# Side-chain changes in a minibinder against a bacterial aldo/keto reductase

The target is a bacterial oxidoreductase of the aldo/keto reductase family. Its site is formed largely by loops and helices and is rich in aromatic residues.

Target sequence: MENIKLVNGVEMPLLGYGVFRVNPEECERCVSDALNVGYRLIDTAQAYGNEEGVGRAWRKSGIARKDLFLVTKIWISNSGEGKAATSIDESLRKLDTDYVDLLLIHQAYGDVFGTWRAMEKAYKEGKVRAIGVSNFQAGRFFDFAHFVDVKPMVNQLQCNVMAQQNDIQPILQETNTRTMSWGPLGGQGVDGIVKSELLVSIGQKYGKSAAQVALRWLTQRGIVAIPKSSHIERMQQNFDIFDFSLTKEDMDKIATMNQSDAGFIDFTSPDFVKYLIENYG

Starting binder, 69 residues in three helices: SAKEKLKEFKEKAEKFLKNALNSPNPDEEFAEIAKLYLELMKSEEISEEEKKFVTRLFKLVRALYYFFE

Predicted complex (target, then binder):
């Protein structure tokens, strides 16, 4: 397992296990399987409804808490200084721990500055070892980071070979903010990452799958990847990515897979915001 | 035909946008919509205006599907 160092010196694994859309009733088993494979970073969120399952799994694992990296996220409904503070304590109880390693604002919606003030307090009190944001695209991130006291240490974004996030990296570098990837292998069916002929061809040189190439490509860029799987065989395959390295030629070929508009999901587009207001507001 | 696929895509996408938060099978529903999207974008039988509509609607579906990730 390779690690990165956050701006405050916290060590963070380059590979973790994500529990998005893992059924609450299966979450404890899935996390236990991932820990047995060797994963030590677990990414959950308040919105996933499965923080308790993560809590039960790590407690039963016999792994020392200091050797685990737990990530959760504050959902929009808990935005604002008071609600966010209460929700942090609730997440700690569900995760059965006195602290989490990383806490994120899940989406750039609601009273994000109020939420951040609660997160800064939790950070200073030792309830969270690092604080960051998720889905803050370039301009939103730059504005937000300018006006807060503790700069975000992580920005979790859609990032994969078809959505490479190249344009935001210089902006994140100005505050020493690290990128964490959600959707590192893309969605099912539509993205085609695991069936890419280019990635299959590259993988053949190393005896690796297209998925392993896509994950290694992220980690070689210093981007934390959090693939999800409910199957232990896939968890193991996704884990076995640090025994090879992509060449500059490999990296240049993968760079051609980036798709500008079609690859990126914009949660702040006027069409989507209007849709949310009209149907869920 | 491509026109029939366009109608099917629109119906499934609009249903997903109305009901995705309560769907028992959101992964399967998204996969079906995505397959139709890819087939329509490869088609020579629908207009560029129709492809723009399909793209705009699929962007909404995809955004909703991943919003909670």
């Amino acid at each position: 397992m390779e690690n990165i160092k956050l701006v405050n010196g916290v060590e963070m694994p380059l590979l973790g296990y994500g529990v998005f859309r893992v059924n609450p009733e299966e979450c404890e088993r899935c996390v236990s399987d991932a820990l047995n494979v060797g994963y030590r970073l677990i990414d959950t969120a308040q919105a996933y409804g499965n923080e308790e399952g993560v809590g039960r799994a790590w407690r039963k694992s016999g792994i020392a808490r200091k050797d685990l990296f737990l990530v959760t996220k504050i959902w929009i409904s808990n935005s604002g200084e008071g609600k966010a503070a209460t929700s942090i304590d609730e997440s700690l109880r569900k995760l059965d721990t006195d602290y989490v390693d990383l806490l994120l604002i899940h989406q750039a919606y609601g009273d994000v500055f109020g939420t951040w003030r609660a997160m800064e307090k939790a950070y200073k009190e030792g309830k969270v070892r690092a604080i960051g944001v998720s889905n803050f695209q370039a301009g939103r991130f730059f504005d937000f980071a300018h006006f807060v006291d503790v700069k975000p240490m992580v920005n979790q974004l859609q990032c994969n070979v078809m959505a490479q996030q190249n344009d935001i990296q210089p902006i994140l570098q100005e505050t020493n903010t690290r990128t964490m990837s959600w959707g590192p292998l893309g969605g099912q069916g539509v993205d085609g990452i695991v069936k890419s002929e280019l990635l299959v061809s590259i993988g053949q040189k190393y005896g690796k799958s297209a998925a392993q190439v896509a994950l290694r490509w992220l980690t070689q860029r210093g981007i934390v990847a959090i693939p999800k799987s409910s199957h232990i065989e896939r968890m193991q395959q996704n884990f076995d990515i640090f025994d090879f390295s992509l060449t500059k030629e490999d990296m240049d070929k993968i760079a051609t897979m980036n798709q500008s508009d079609a690859g990126f999901i914009d949660f702040t587009s006027p069409d989507f915001v209007k849709y949310l207001i009209e149907n869920y507001g | 035909s491509a026109k029939e696929k366009l109608k099917e895509f629109k119906e499934k996408a609009e249903k997903f946008l109305k009901n995705a938060l309560n769907s028992p099978n959101p992964d399967e529903e998204f996969a079906e919509i995505a397959k139709l999207y890819l087939e329509l974008m490869k088609s020579e039988e629908i207009s560029e205006e129709e492809k723009k509509f399909v793209t705009r609607l699929f962007k909404l579906v995809r955004a909703l599907y991943y919003f909670f990730e």

The binder's third helix lies against target F267 and F272, and its tail reaches target F20, W75 and W182. Its first helix and the following loop meet target Y275 and Y280.

All structures and outcomes here come from computer prediction, not from experiment. Each design changes the binder and is compared with the working design, the best one so far.

## 1. N19E+R62E

Binder N19 has no consistent target contact, while R62 forms a salt bridge with target D191, hydrogen-bonds to the A262 backbone and rests against I265. The N19E+R62E form is predicted to perform on a par with the working design, here the starting binder. E19 stays free and E62 keeps only I265, suggesting that the arginine's polar contacts add little. Neither change is kept.

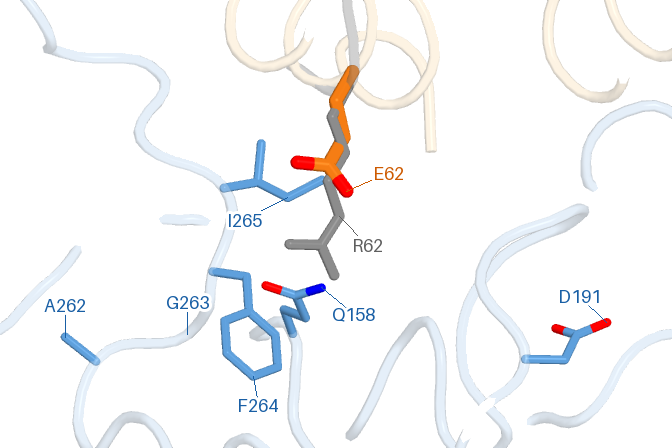
R62E near target D191, A262 and I265, with the old side chain gray, the new one orange and target residues blue. In every panel, a dashed line is a polar contact in that particular model; the description keeps to bonds found in a majority of the models.

## 2. F68E

Binder F68 lies against target F20 and W75, and its backbone hydrogen-bonds to H106. With F68E, the predicted verdict is severe impairment. The variant cannot be placed reliably, so its contacts are unknown. A charged carboxylate is probably a poor substitute for a ring among aromatic neighbors, and F68 stays.

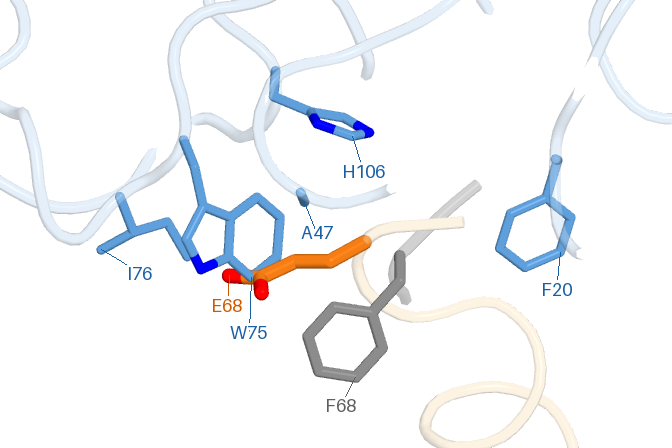
F68E laid onto the earlier design's pose, with target F20, W75 and H106.

## 3. K18E+N25Q

Binder K18 only grazes target Y280, and N25 makes no lasting contact. As a result of K18E+N25Q, predicted affinity is essentially neither gained nor lost. Neither new residue engages the target, so there is probably little at stake in this pose. The pair is not adopted.

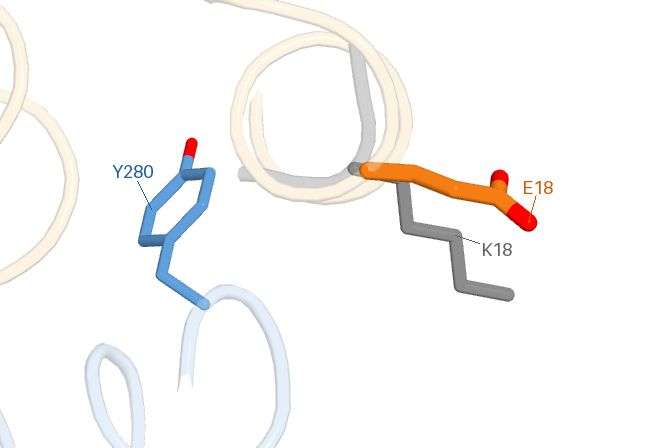
K18E beside target Y280.

## 4. N22R+F67A

Binder N22 sits in a loop, without regular target contact. F67 touches target W75, I76, Q107, Y109, F267, F272 and L276, and its backbone bonds to Q107. In the N22R+F67A mutant, predicted binding is greatly enhanced, and this becomes the working design.

R22 remains free, while A67 keeps the Q107 bond and touches F272. Binder K18 and A20 gain backbone hydrogen bonds to target Y280, and A20 another to R21. Binder D27 loses its salt bridge to target R21, L38 leaves V190 and L60 leaves D271. Removing a bulky ring may let the binder settle differently, but neither change is tested alone, so the credit is shared.

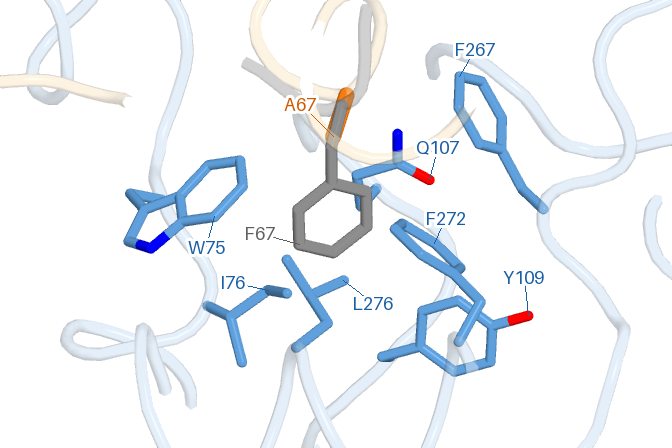
F67A among target W75, Q107, F267, F272 and L276.

## 5. F68I

Binder F68 now contacts target F20, W75 and Y280, with backbone bonds to Y48 and H106. Set against F68I, the working design is expected to be by far the better binder, and it stands. I68 keeps those bonds and touches target F20, R21, A47 and W75, but not Y280. Since glutamate also fares badly, the pocket seems to need a flat ring and not merely a nonpolar group.

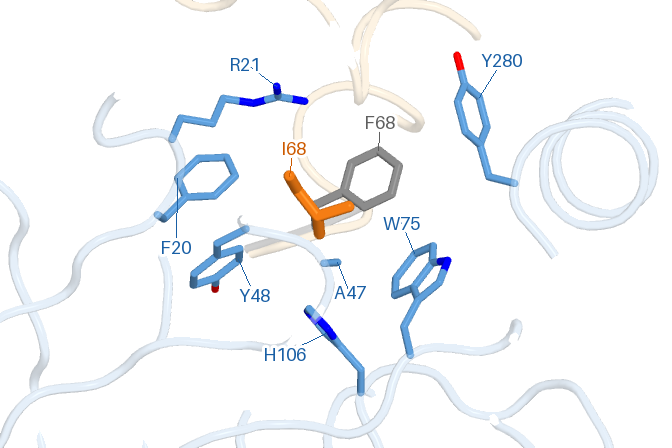
F68I with target F20, R21, A47, W75 and Y280.

## 6. L21Y+E69N

Binder L21 leans on target Y280, while E69 lies against F20 and W182 and bonds through its backbone to Y48 and H106. The L21Y+E69N form is predicted to perform far worse than the working design and is dropped. Y21 moves to target A47 and Y48, N69 loses the Y48 bond, and binder A20 loses its bonds to target R21 and Y280. Displacement of the loop is a plausible cause, though either change could be responsible.

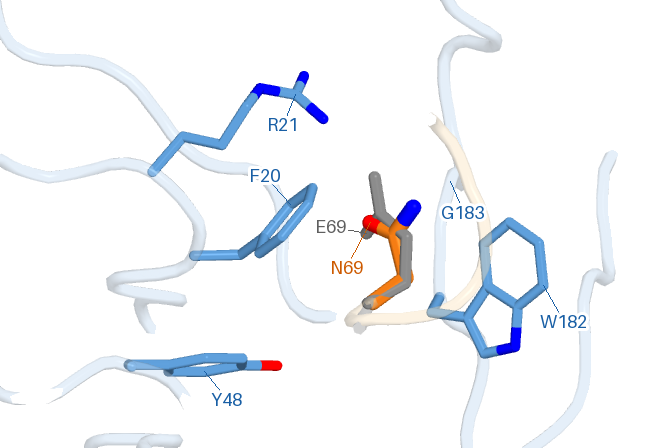
E69N near target F20, Y48 and W182.

## 7. L17Y+F68Y

Binder L17 rests on target Y275, with backbone bonds to Y275 and Y280, and F68 sits among F20, W75 and Y280. With L17Y+F68Y, the predicted verdict is impairment, so neither is retained. Y17 keeps only Y275, and Y68 trades Y280 for packing against A47 and Y48. Binder K18 and A20 also lose their bonds to target Y280, although L21 gains one. A weaker hold on Y280 may explain the result, but the two changes cannot be separated.

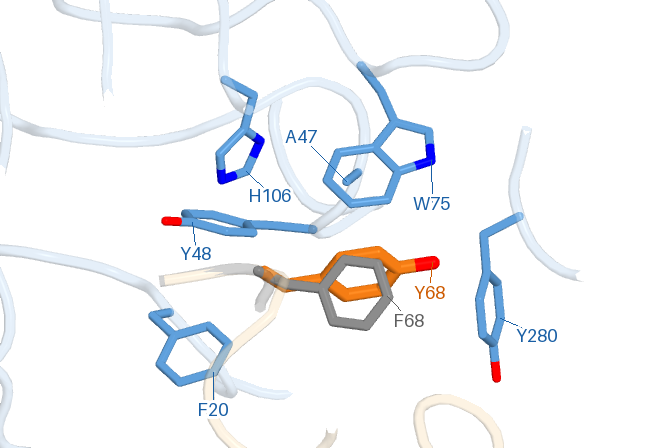
F68Y with target F20, A47, Y48, W75 and Y280.

## 8. L17F

This change concerns only binder L17, which contacts target Y275 and Y280. As a result of L17F, much predicted affinity is lost, and leucine stays. F17 holds Y275, but the backbone bonds from binder positions 17, 18 and 20 to Y280 disappear, as in design 7. An aromatic ring here probably misaligns this stretch, though the contacts do not show why the double tyrosine variant suffers less.

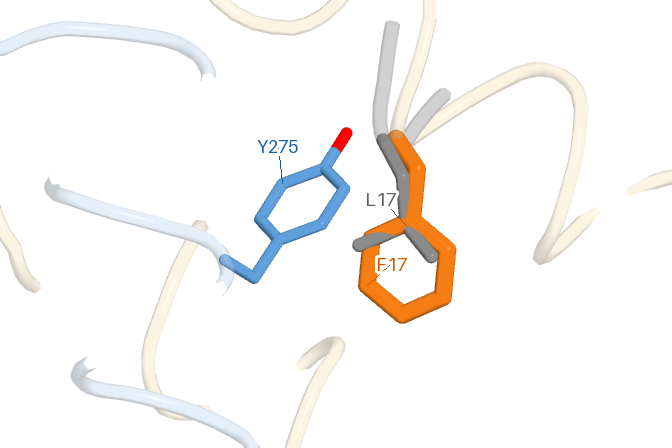
L17F against target Y275.

## 9. L21M

Binder L21 makes a nonpolar contact with target Y280. In the L21M mutant, predicted binding is diminished, and the change is discarded. M21 only brushes target R21 and A47, and binder K18 loses its bond to Y280. Methionine, like tyrosine earlier, leaves Y280, suggesting that compact leucine fits that ring better.

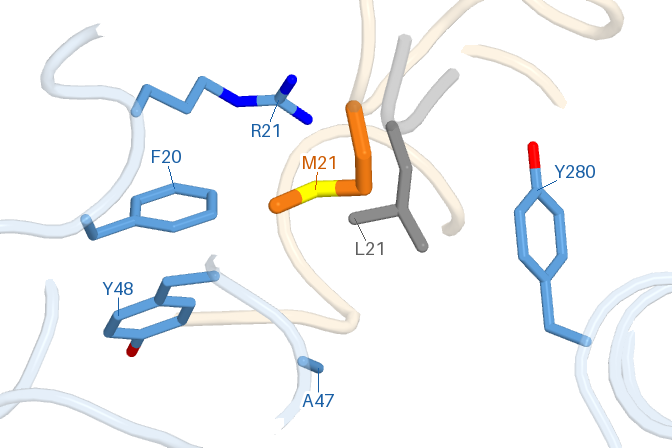
L21M near target R21, A47 and Y280.

## 10. L60F

Binder L60, in the third helix, lies against target F272 and Y275. Compared with L60F, the working design is expected to be much the better binder and is retained. F60 keeps both contacts and adds target D271, but binder L17 no longer rests on Y275, and L17 and K18 lose their bonds to Y280. The larger ring may crowd the first helix away from the target.

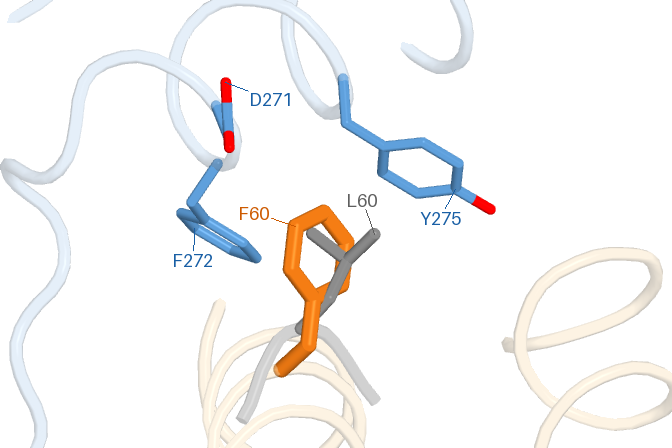
L60F with target D271, F272 and Y275.

## 11. L64I

Binder L64, a helical turn further on, touches target F272 and Y280. The L64I form is predicted to perform better than the working design and replaces it. I64 keeps F272 and exchanges Y280 for Y275 and L276. Isoleucine branches closer to the backbone, which probably fits this nonpolar surface more closely without adding bulk.

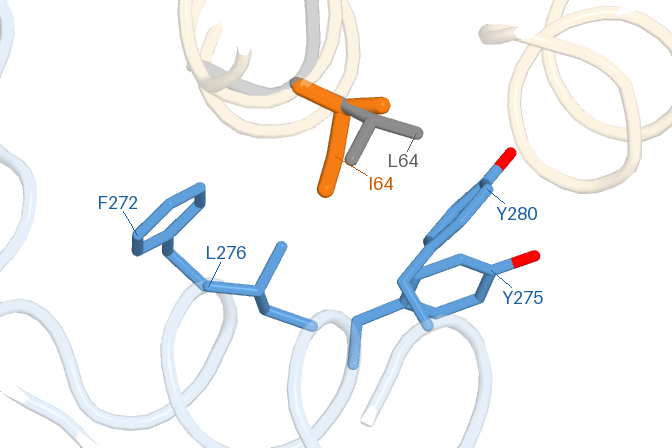
L64I with target F272, Y275, L276 and Y280.

## 12. N19E+R62E

The pair from design 1 returns in a different setting: binder N19 now grazes target Y280, and R62 touches only I265. With these changes, the predicted verdict is impairment, and the working design stands. E62 keeps I265, but E19 leaves the target, binder K18 and A20 lose their bonds to Y280, and I64 loses L276. The earlier tolerance may have ended because this stretch now engages Y280.

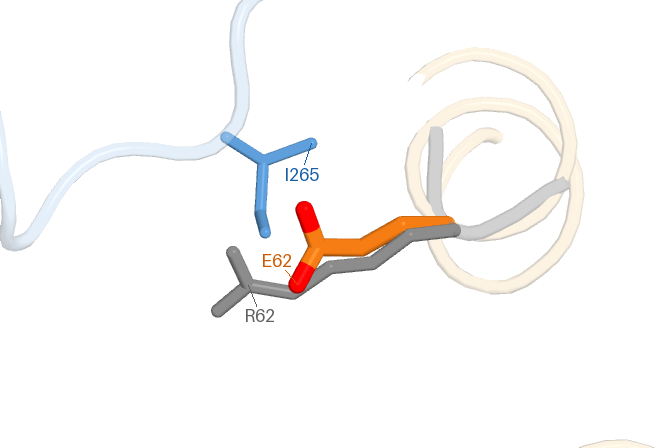
R62E beside target I265.

## 13. N19E

Here binder N19, at the edge of target Y280, is changed alone. As a result of N19E, predicted affinity is lost, so asparagine stays. E19 makes no consistent contact, and binder K18 again loses its Y280 bond. This change could therefore account for design 12 by itself, perhaps by unsettling the neighboring backbone.

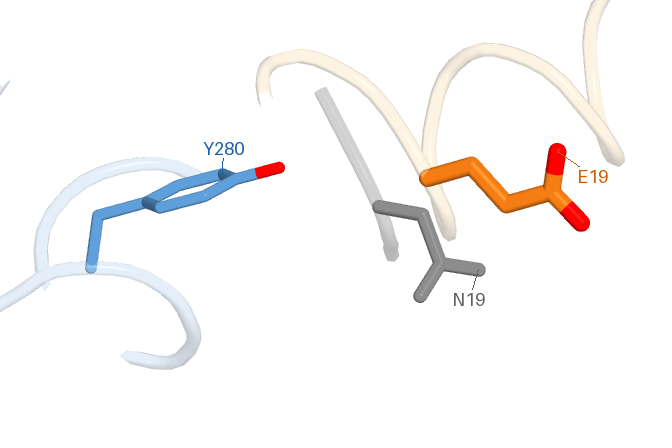
N19E near target Y280.

## 14. Y65Q+E69M

Binder Y65 lies against target R21 and Q188, with a backbone bond to R21. E69 touches target F20 and W182 and bonds to Y48 and H106. In the Y65Q+E69M mutant, predicted binding is preserved, and the pair is not carried forward. Q65 hydrogen-bonds to R21, while M69 reproduces the glutamate's contacts. Position 69 thus seems to work through its backbone and aliphatic length more than its charge, although new salt bridges from binder D27 to target R21 and binder R62 to target D191 may mask a cost.

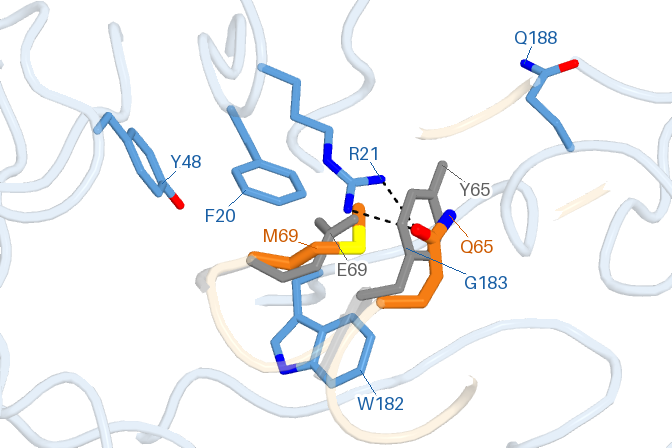
E69M and Y65Q with target F20, R21, Y48, W182 and Q188.

## 15. E29Q

Binder E29, in the second helix, has no persistent contact with the target. With E29Q, the working design is expected to be roughly matched as a binder, and it remains in place. Q29 also stays clear of the target, which probably explains why removing the charge matters little.

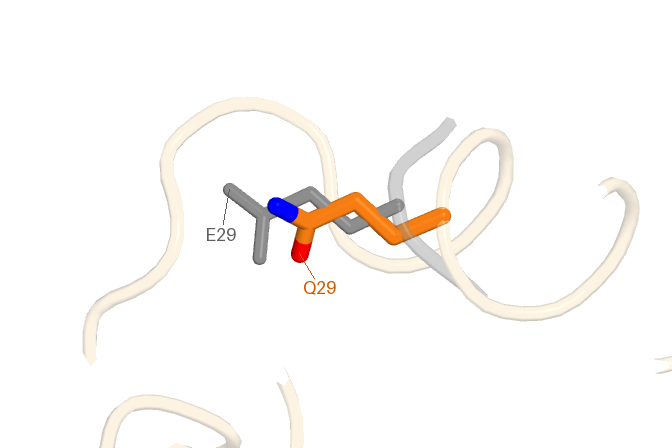
E29Q, with no target residue close enough to be drawn.

## 16. K18E+N19E

Binder K18 bonds through its backbone to target Y280, which N19 lightly touches. The K18E+N19E form is predicted to perform worse than the working design and is set aside. E18 only skims target Y275, E19 is free, and binder L17, E18 and A20 no longer bond to Y280. Because N19E alone gives a comparable setback, no separate cost can be assigned to K18E.

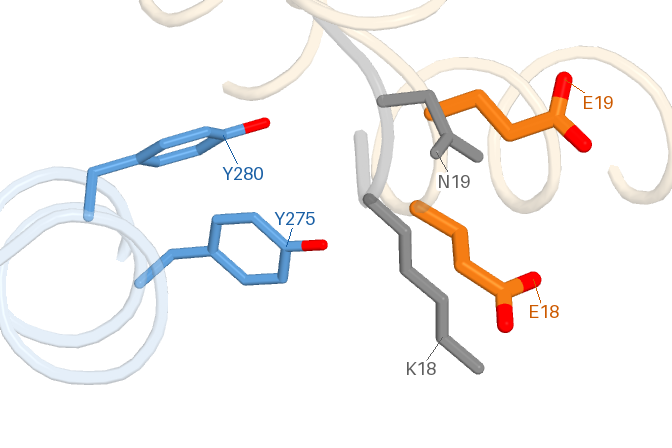
K18E and N19E near target Y275 and Y280.

## The best design and what the target favors

The best design is design 11, carrying N22R+L64I+F67A. It is predicted to bind far better than the starting binder, with a confidently modelled interface.

Final sequence: SAKEKLKEFKEKAEKFLKNALRSPNPDEEFAEIAKLYLELMKSEEISEEEKKFVTRLFKLVRAIYYAFE

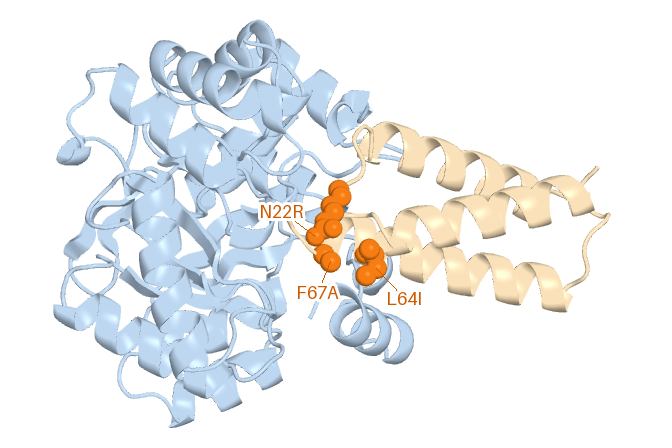
The final complex, with the target pale blue, the binder pale orange and the side chains that differ from the start as orange spheres.

The predictions favor phenylalanine at binder position 68, among target F20, W75 and Y280, over glutamate or isoleucine. The binder's tail also supplies backbone bonds to target Y48, H106 and Q107, while binder Y66 rests against target W182, I265 and F267. Position 69 accepts glutamate or, alongside Y65Q, methionine.

Against target F272, Y275 and L276, they favor aliphatic side chains of modest size: leucine at binder position 60, isoleucine at 64 and alanine at 67, the last tested only together with R22.

Around target Y280, they favor leucines at binder positions 17 and 21 and asparagine at 19, which appear to keep the backbone of positions 17, 18 and 20 within hydrogen-bonding reach. Lost bonds to Y280 accompany most predicted setbacks. The changes to avoid are aromatic rings at 17 or 60, longer side chains at 21, loss of the ring at 68, and glutamate at 19 once that loop grips the target.